# A minibinder at the strand edge of CcmA

The binder covers a short stretch of CcmA, a bacterial cell shape determination protein. This surface consists of an exposed β-strand and the loops on either side of it, with hydrophobic side chains interspersed among polar and charged ones. Computation supplies every structure described here, along with every verdict on whether a mutation helps, harms or leaves binding alone; nothing was measured.

Target sequence: MFQRTDTTTPTRSNHGGETIIAQGVKVEGDFTSDGNVVIEGEVTGNVQTSQHLHVGTSAKIRADVVAQDAVIAGEVRGNLSVTGKLDLLETSRVYGDISVHILSVAAGAQVNGKLTMSETDSSEQGNRREEKVRVEEKS

Starting binder, 74 residues: GSYSKYGSIMKLKISQDDVDKNGKPLKMRADLEIDKKTKKILKLEFWMSGDIKENYDKFQAFIRLVLNIAKNAQ

Predicted structure:
């Protein structure tokens, strides 16, 4: 039996910065937010958030997108720059170049463009921490 | 620089298409400009096709949505 527990959410109240662009709504321009962004409607121009972006199945984005993390279930026409994790769900359609550190692609997702991933040294996680841990004790 | 205020302004055009009670198209639009440094609204204009009294609930919902976008814009 597999069950996701939601009682372990260490999430602080982050609703104070959440933007929801509902289905049927169109936004044109350069939208920048420091909070989470949920897009179910249409956006043209640029979209930037320093946090999480969710693009719903009905969403159509004609914009360059910058986010920390993103989940895409809809259409994006433009370049995607995601500094952390990008999840492309089965219904996603991306036309443009993608730059990302961690990528998850569900079967059915469509990508038409160049994919660039962050450079990895020999292990994707641990080798960057070479002896930085012991530096602050020498003083 | 106080001279280069054009580059410090966020400009958004927001629209929503709906239908009135007779199935006729109802279009709502807003022009929003925000000073990125002060986060103050510099321009906020609304427009709607159709009868405002008949569609005031939808227009109020649209206004509320635009104001929420403005509040969360950074």
């Amino acid at each position: 039996m597999f069950q996701r527990t939601d009682t372990t959410t260490p999430t602080r109240s982050n609703h104070g910065g959440e933007t929801i662009i509902a289905q049927g709504v169109k936004v044109e321009g350069d939208f920048t937010s420091d909070g989470n962004v949920v897009i179910e409607g249409e956006v043209t121009g640029n979209v930037q958030t320093s946090q999480h972006l969710h693009v719903g199945t009905s969403a159509k984005i004609r914009a360059d997108v910058v986010a920390q993390d993103a989940v895409i279930a809809g259409e994006v026409r433009g370049n995607l720059s995601v500094t952390g994790k990008l999840d492309l769900l089965e219904t996603s359609r991306v036309y443009g170049d993608i730059s990302v550190h961690i990528l998850s692609v569900a079967a059915g997702a469509q990508v038409n463009g160049k994919l660039t991933m962050s450079e990895t040294d020999s292990s994707e996680q641990g080798n960057r921490r070479e002896e930085k841990v012991r530096v602050e004790e020498k003083s | 620089g106080s001279y280069s205020k054009y580059g410090s302004i966020m400009k958004l055009k927001i629209s929503q298409d709906d239908v009135d009670k007779n199935g006729k198209p109802l279009k709502m639009r807003a022009d929003l400009e925000i000073d990125k440094k002060t986060k103050k609204i510099l321009k906020l204009e609304f427009w709607m096709s159709g009868d405002i009294k008949e569609n005031y609930d939808k227009f109020q919902a649209f206004i509320r949505l635009v104001l929420n976008i403005a509040k969360n814009a950074q």

In the starting model, the binder's first strand pairs with the target strand through backbone hydrogen bonds, from binder Lys13 to target Glu28 and from binder Ser15 to target Lys26. Binder Met10, Leu12, Ile14 and Gln16 line this seam, facing the target from Thr32 back to Val25. The far end of the binder's helix lies alongside, reaching target Thr19, Val25 and Phe31, and the terminal Gln74 meets target Thr32 and Asp34.

Each variant is a mutation of the working design, meaning the best binder so far, and is compared with it. Mutations always refer to binder positions.

## The helix body and the pairing strand

I52V leaves computed binding about the same. Ile52 belongs to the binder's helix and makes no lasting contact with the target, and neither does the valine, which is one carbon smaller. The starting sequence remains the working design.

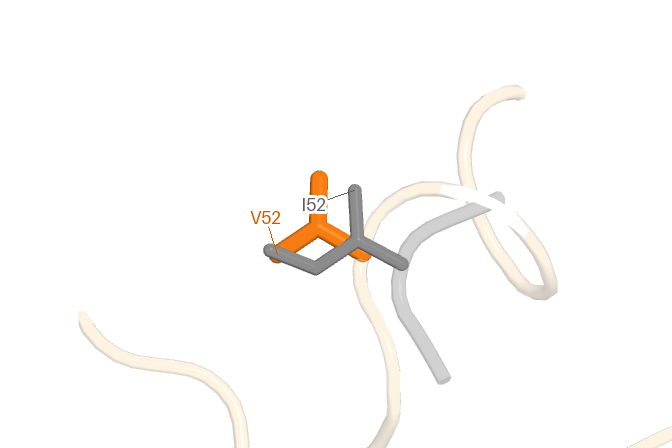
Close-up of I52V with the old side chain in gray and the new one in orange; target residues, blue in these views, are too distant to appear here. These views use one predicted model apiece and draw its polar contacts as dashes; a bond that most other predictions lack is treated as absent in the text.

With L12Y, computed binding goes down. Leu12, in the binder's pairing strand, rests against target Gly29, Asp30 and Phe31. Glycine has no side chain, so a partner can come close to the backbone there, and a tyrosine ring may be too bulky for the space. The variant cannot be placed reliably on the target, so this is only an inference. Leu12 stays.

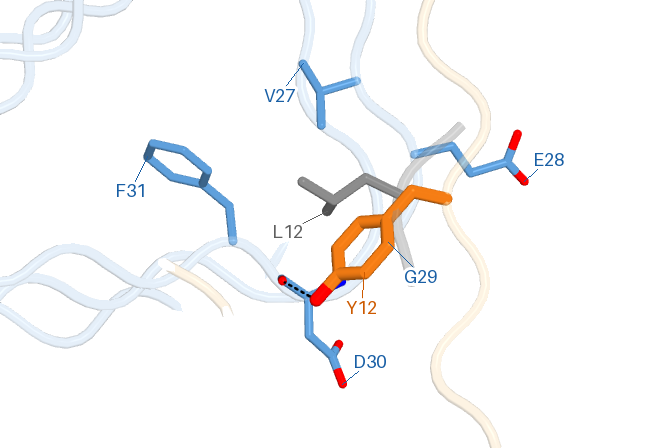
L12Y beside the target segment from Val27 to Phe31.

The M10R variant ranks lower. Binder Met10, earlier in the same strand, lies against target Phe31 and Thr32, where its flexible, nonpolar side chain can follow the surface of the aromatic ring. Arginine is also flexible, but ends in a charged group that is costly to shield from water. That may explain the loss, although the variant's binding mode is uncertain. Methionine is retained.

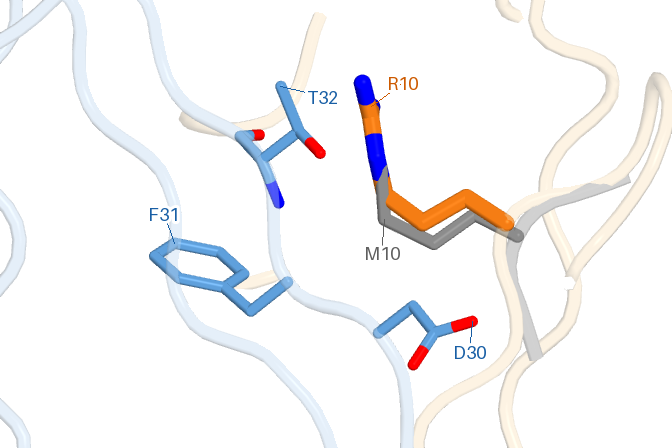
M10R laid onto the earlier design's pose, with target Asp30, Phe31 and Thr32.

L12R is expected to give a weaker binder and is set aside. The leucine's contact with target Gly29, Asp30 and Phe31 gives way to a model with no dependable placement. Target Glu28 and Asp30 might look like partners for arginine, but any such attraction apparently fails to compensate for losing a compact hydrophobic group beside Phe31.

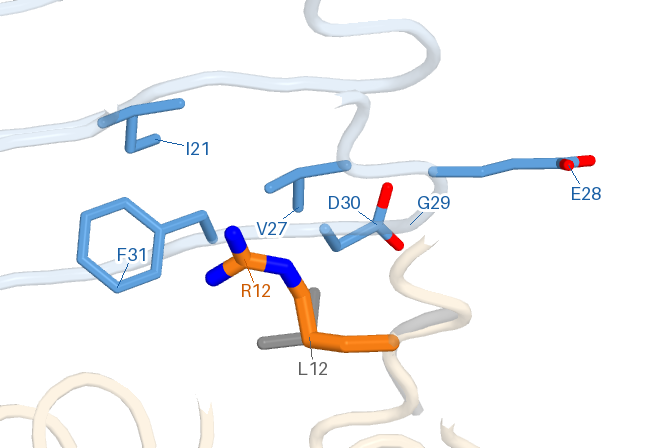
L12R superimposed on the earlier design's pose, with target Ile21 and Val27 through Phe31.

L12H underperforms in silico. Histidine is smaller than tyrosine or arginine, yet its flat, polar ring is probably a poor substitute for leucine against target Gly29 and Phe31. The model does not settle how this variant would sit, and the working design is unchanged.

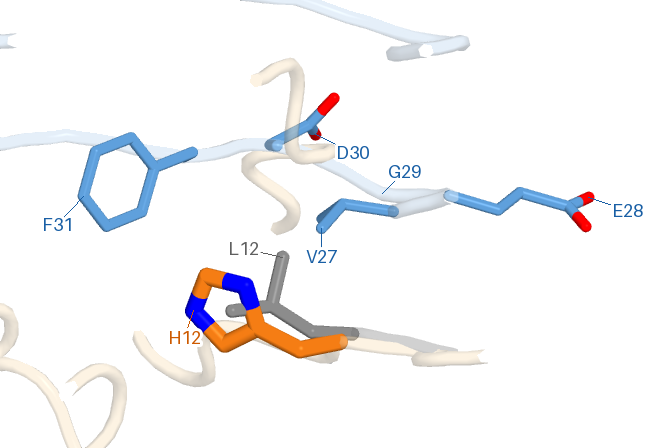
L12H laid onto the earlier design's pose, next to target residues Val27 to Phe31.

Computed binding goes down with L12I, so leucine is kept. Isoleucine has the same size and similar hydrophobicity, but branches next to the backbone, one carbon earlier than leucine does. No trustworthy pose emerges, but the result suggests that the fit against target Gly29, Asp30 and Phe31 depends on shape as well as on nonpolar character.

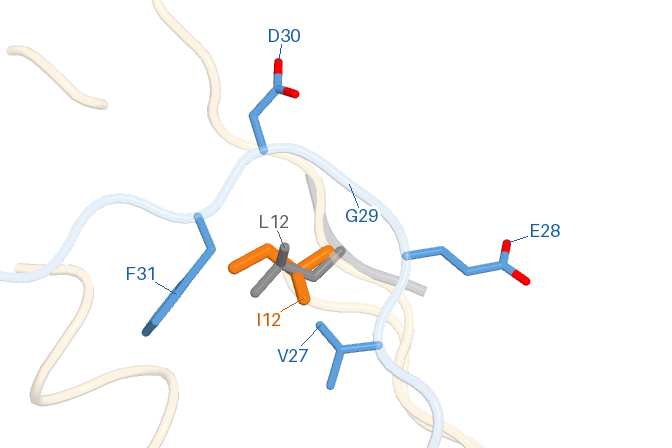
L12I with target Val27, Glu28, Gly29, Asp30 and Phe31.

## The C-terminus and the adjacent strand

N72S ranks higher and becomes the working design. Near the tip of the binder's helix, Asn72 touches target Gly17 and Thr19 and forms hydrogen bonds with Thr19, the Glu18 backbone and, through its own backbone, Ser33. Serine gives up Gly17 and Glu18 while keeping hydrogen bonds to Thr19 and Ser33. It also adds a side-chain hydrogen bond to Ser33 and a backbone-to-backbone one with target Asp34. The shorter side chain seems to let the helix tip settle against the end of the target strand, with its hydroxyl well placed for Ser33.

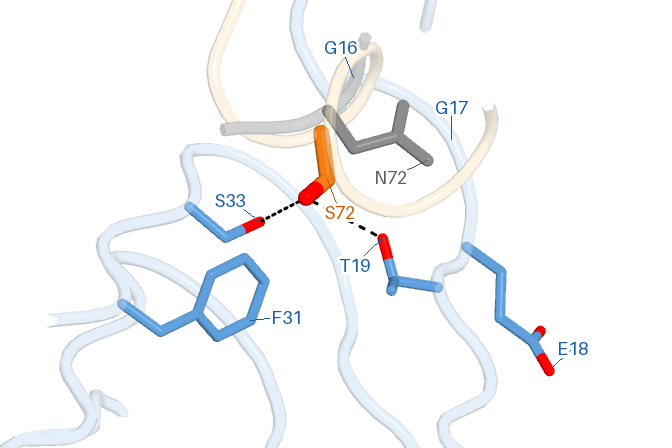
N72S among target Gly16, Gly17, Glu18, Thr19, Phe31 and Ser33.

On the Ser72 background, L12I is expected to be a much weaker binder and is not adopted. Leucine still lies against target Gly29, Asp30 and Phe31, whereas the isoleucine variant again lacks a reliable placement. The change at the helix tip has evidently not made the strand tolerant of different branching.

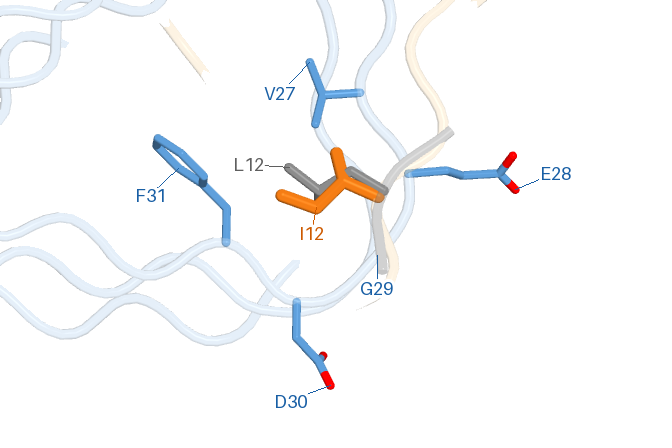
L12I in the Ser72 design, alongside target Val27 through Phe31.

M10L lowers computed binding. In the working design, binder Met10 spans target Asp30, Phe31 and Thr32; with leucine, the position of the binder becomes uncertain. Since both residues are hydrophobic, methionine's longer, unbranched chain is a plausible reason for the difference. Met10 remains.

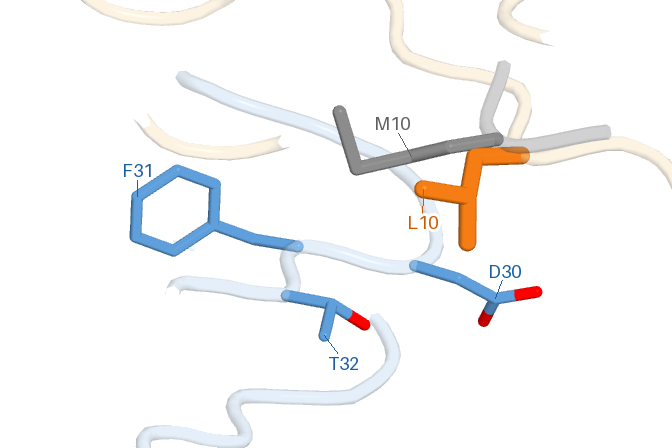
M10L near target Asp30, Phe31 and Thr32.

The Q74N variant ranks about level with the working design. The binder's last residue only grazes target Asp34, whether it is glutamine or the shorter asparagine. Elsewhere, binder Ser72 gains a hydrogen bond to the target's Glu18 backbone, while binder Leu12 loses touch with target Asp30 and binder Ile69 with target Thr19 and Phe31. These shifts bring no clear net benefit, and Gln74 is kept.

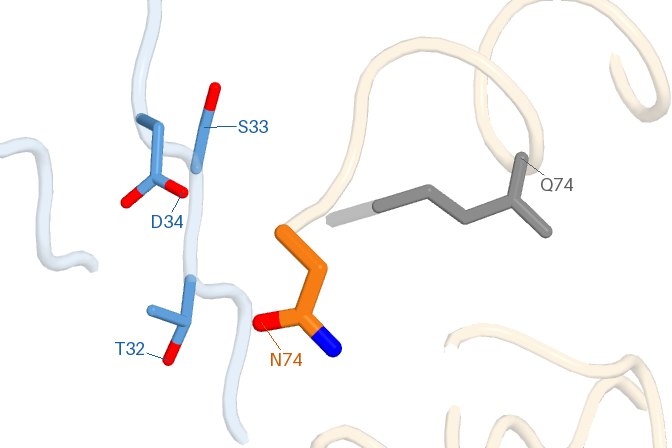
Q74N with target Thr32, Ser33 and Asp34.

## Along the helix

With N68V, computed binding goes up sharply. Binder Asn68, one helical turn before Ser72, makes only glancing contact with target Thr19. Valine instead nestles against target Ile20, and binder Ile69 and Ser72 now reach that residue too. In exchange, Ile69 loses its contact with Thr19, Ser72 loses its hydrogen bond to Thr19, and binder Leu65 eases away from target Val25. Replacing a polar amide with a small hydrophobic group appears to organize this part of the interface around Ile20, a gain that outweighs the lost interactions. Val68 joins Ser72 in the working design.

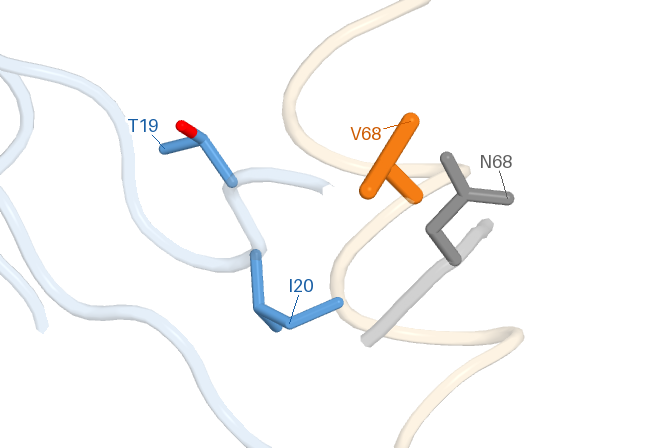
N68V next to target Thr19 and Ile20.

L65S outperforms the working design in silico and is carried forward. Binder Leu65, another turn back along the helix, now only skims target Ile20, Ala22 and Val25, and serine does the same. The contacts therefore do not explain the gain. One possibility is that a small polar residue suits a position where leucine no longer finds much to bury itself against.

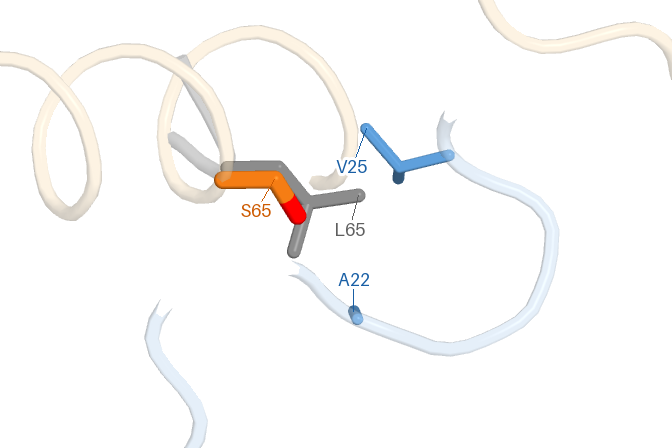
L65S facing target Ala22 and Val25.

Repeated on this background, I52V makes no appreciable difference to computed binding. Neither side chain holds a contact with the target, so the changes farther along the helix have given this position no direct role in the interface. Ile52 stays.

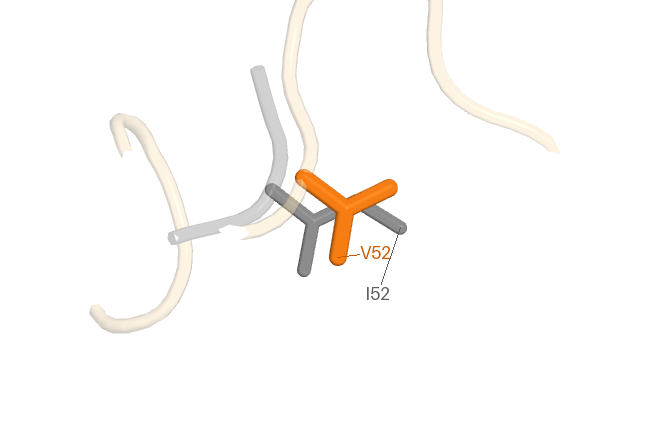
I52V in the updated design, with no target residue near enough to be drawn.

E54K is expected to bind about as well as the working design. The mutation reverses a charge early in the binder's helix, but neither glutamate nor lysine engages the target consistently. With no partner across the interface, the sign of this charge seems to matter little, and Glu54 is retained.

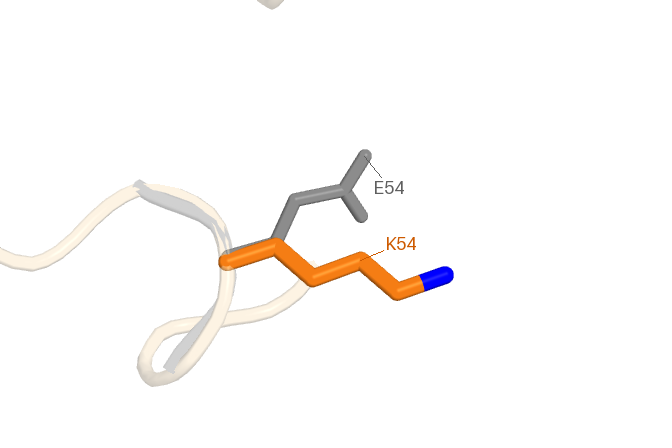
E54K with the old binder laid onto the new pose and no target residue within range.

## The strand and helix around target Phe31

L12Y ranks far lower on the current background. Binder Leu12 now sits against target Val27, Gly29 and Phe31. Tyrosine keeps Gly29 and Phe31 but trades Val27 for Asp30, forming a hydrogen bond to that residue's backbone. Binder Gln16 gains contact with target Val25, and binder Ser72 with target Phe31. However, binder Met10 loses target Thr32, binder Ile69 loses target Ile20, and a salt bridge between binder Lys39 and target Asp34 disappears. The larger ring seems to disturb the seating of both strand and helix, at a cost the new hydrogen bond does not repay. Leucine is kept.

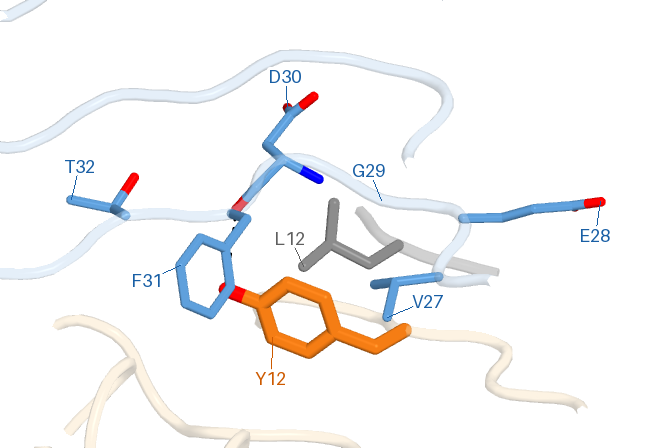
L12Y in the updated design, against the target segment from Val27 to Thr32.

The M10Y variant underperforms in silico. Binder Met10 touches both Phe31 and Thr32 of the target, while tyrosine keeps only Thr32. New contacts from binder Leu12 to target Asp30 and from binder Ser72 to target Phe31 do not make up the difference. Together with the arginine and leucine results, this suggests that the site favors a slender, flexible, uncharged side chain able to reach Phe31. Met10 stays in place.

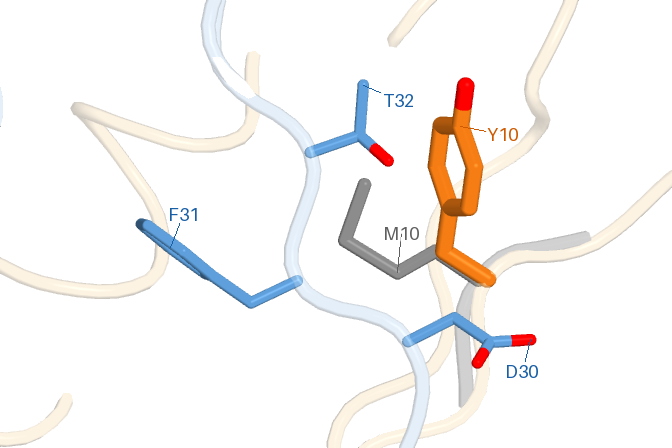
M10Y beside target Asp30, Phe31 and Thr32.

Computed binding drops steeply with S72D. Binder Ser72 lies against target Ile20 and hydrogen-bonds to target Ser33 through both its side chain and its backbone. Aspartate holds no lasting contact with the target, although binder Leu12 picks up target Asp30 and binder Gln16 picks up target Val25. A carboxylate is larger than a hydroxyl, cannot ordinarily donate a hydrogen bond, and would bring a negative charge close to Ile20 and the acidic Asp34. Given that asparagine also ranks below serine, both size and charge may contribute. The working design keeps Ser72.

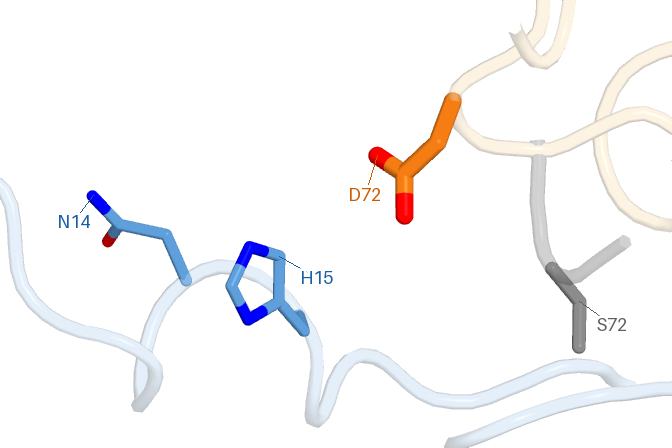
S72D with the old binder laid onto the new pose, showing target Asn14 and His15.

## The strand's end and the middle of the helix

D17E leaves the ranking essentially unchanged. Binder Asp17, at the end of the pairing strand, just brushes target Gly24. Glutamate carries the same charge on a longer side chain and makes equally faint contact, so the extra reach appears to find no partner. Asp17 is retained.

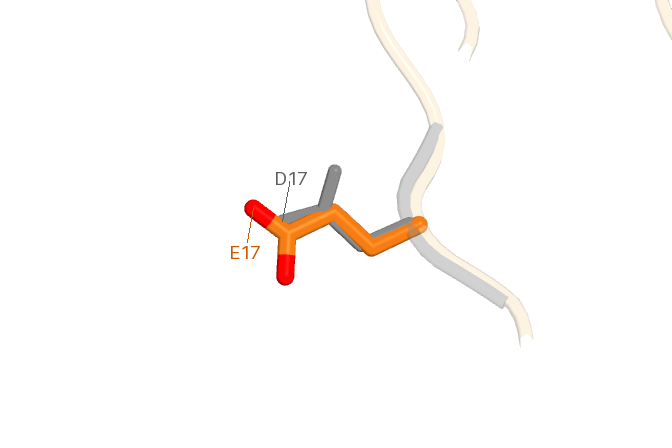
D17E with the old binder laid onto the new pose; no target residue is close enough to show.

With Q60N, computed binding holds steady. Binder Gln60 sits midway along the helix without a persistent target contact, and shortening it to asparagine creates none. The working design stays as it is.

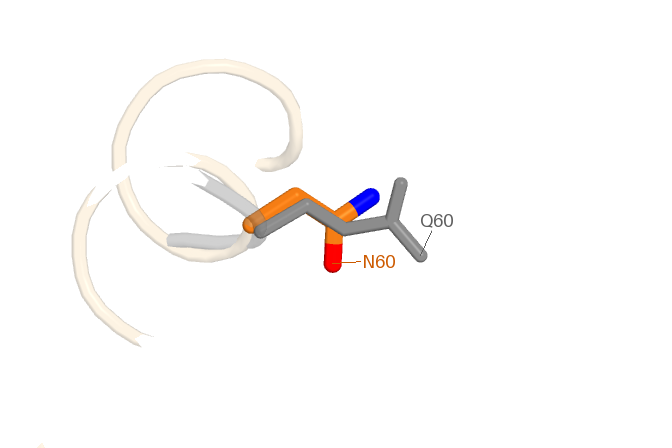
Close-up of Q60N, with no target residue near enough to be drawn.

## The resulting complex

The best design overall carries N72S, N68V and L65S. It ranks far higher than the starting binder, and its interface is predicted with confidence.

Final binder: GSYSKYGSIMKLKISQDDVDKNGKPLKMRADLEIDKKTKKILKLEFWMSGDIKENYDKFQAFIRSVLVIAKSAQ

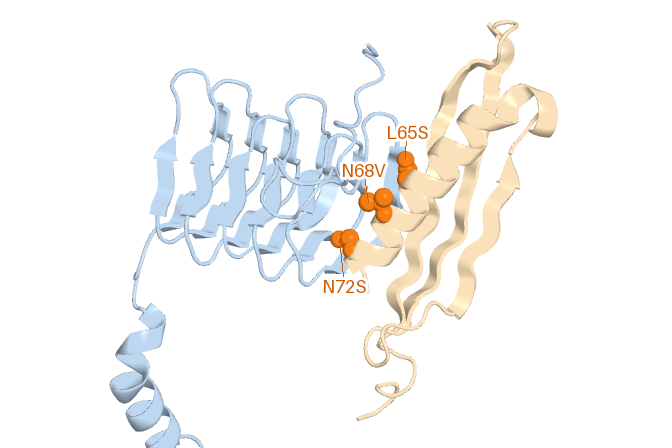
The whole final complex, with the target in pale blue, the binder in pale orange and the side chains that differ from the start as orange spheres.

## What CcmA asks of a binder

The predictions favor a binder that pairs with the target's exposed strand and covers the hydrophobic side chains beside it. Binder Lys13 and Ser15 supply the backbone hydrogen bonds to target Glu28 and Lys26, with binder Ile14 against target Val27 and binder Gln16 against target Gly24. Side-chain shape appears critical along this strand. Position 12 favors leucine against target Val27, Gly29 and Phe31, over rings, arginine and even isoleucine. Position 10 favors methionine across target Phe31 and Thr32, over arginine, leucine and tyrosine.

On the helix, the models favor a small hydrophobic residue, valine, at position 68 against target Ile20. Binder Ile69 extends this patch across target Ile20, Ile21 and Phe31, and binder Ala73 also meets Phe31. Position 72 favors a small, neutral hydroxyl that can hydrogen-bond to target Ser33, while serine ranks above leucine at position 65 for reasons the contacts leave open. Binder Lys39 adds a salt bridge to target Asp34, although its contribution is not tested separately.

The main changes to avoid are added bulk, charge or altered branching at positions 10 and 12, a return to the polar amide at 68, and an acidic side chain at 72. The mutations tried at positions 17, 52, 54, 60 and 74, which touch the target lightly or not at all, leave predicted binding about the same.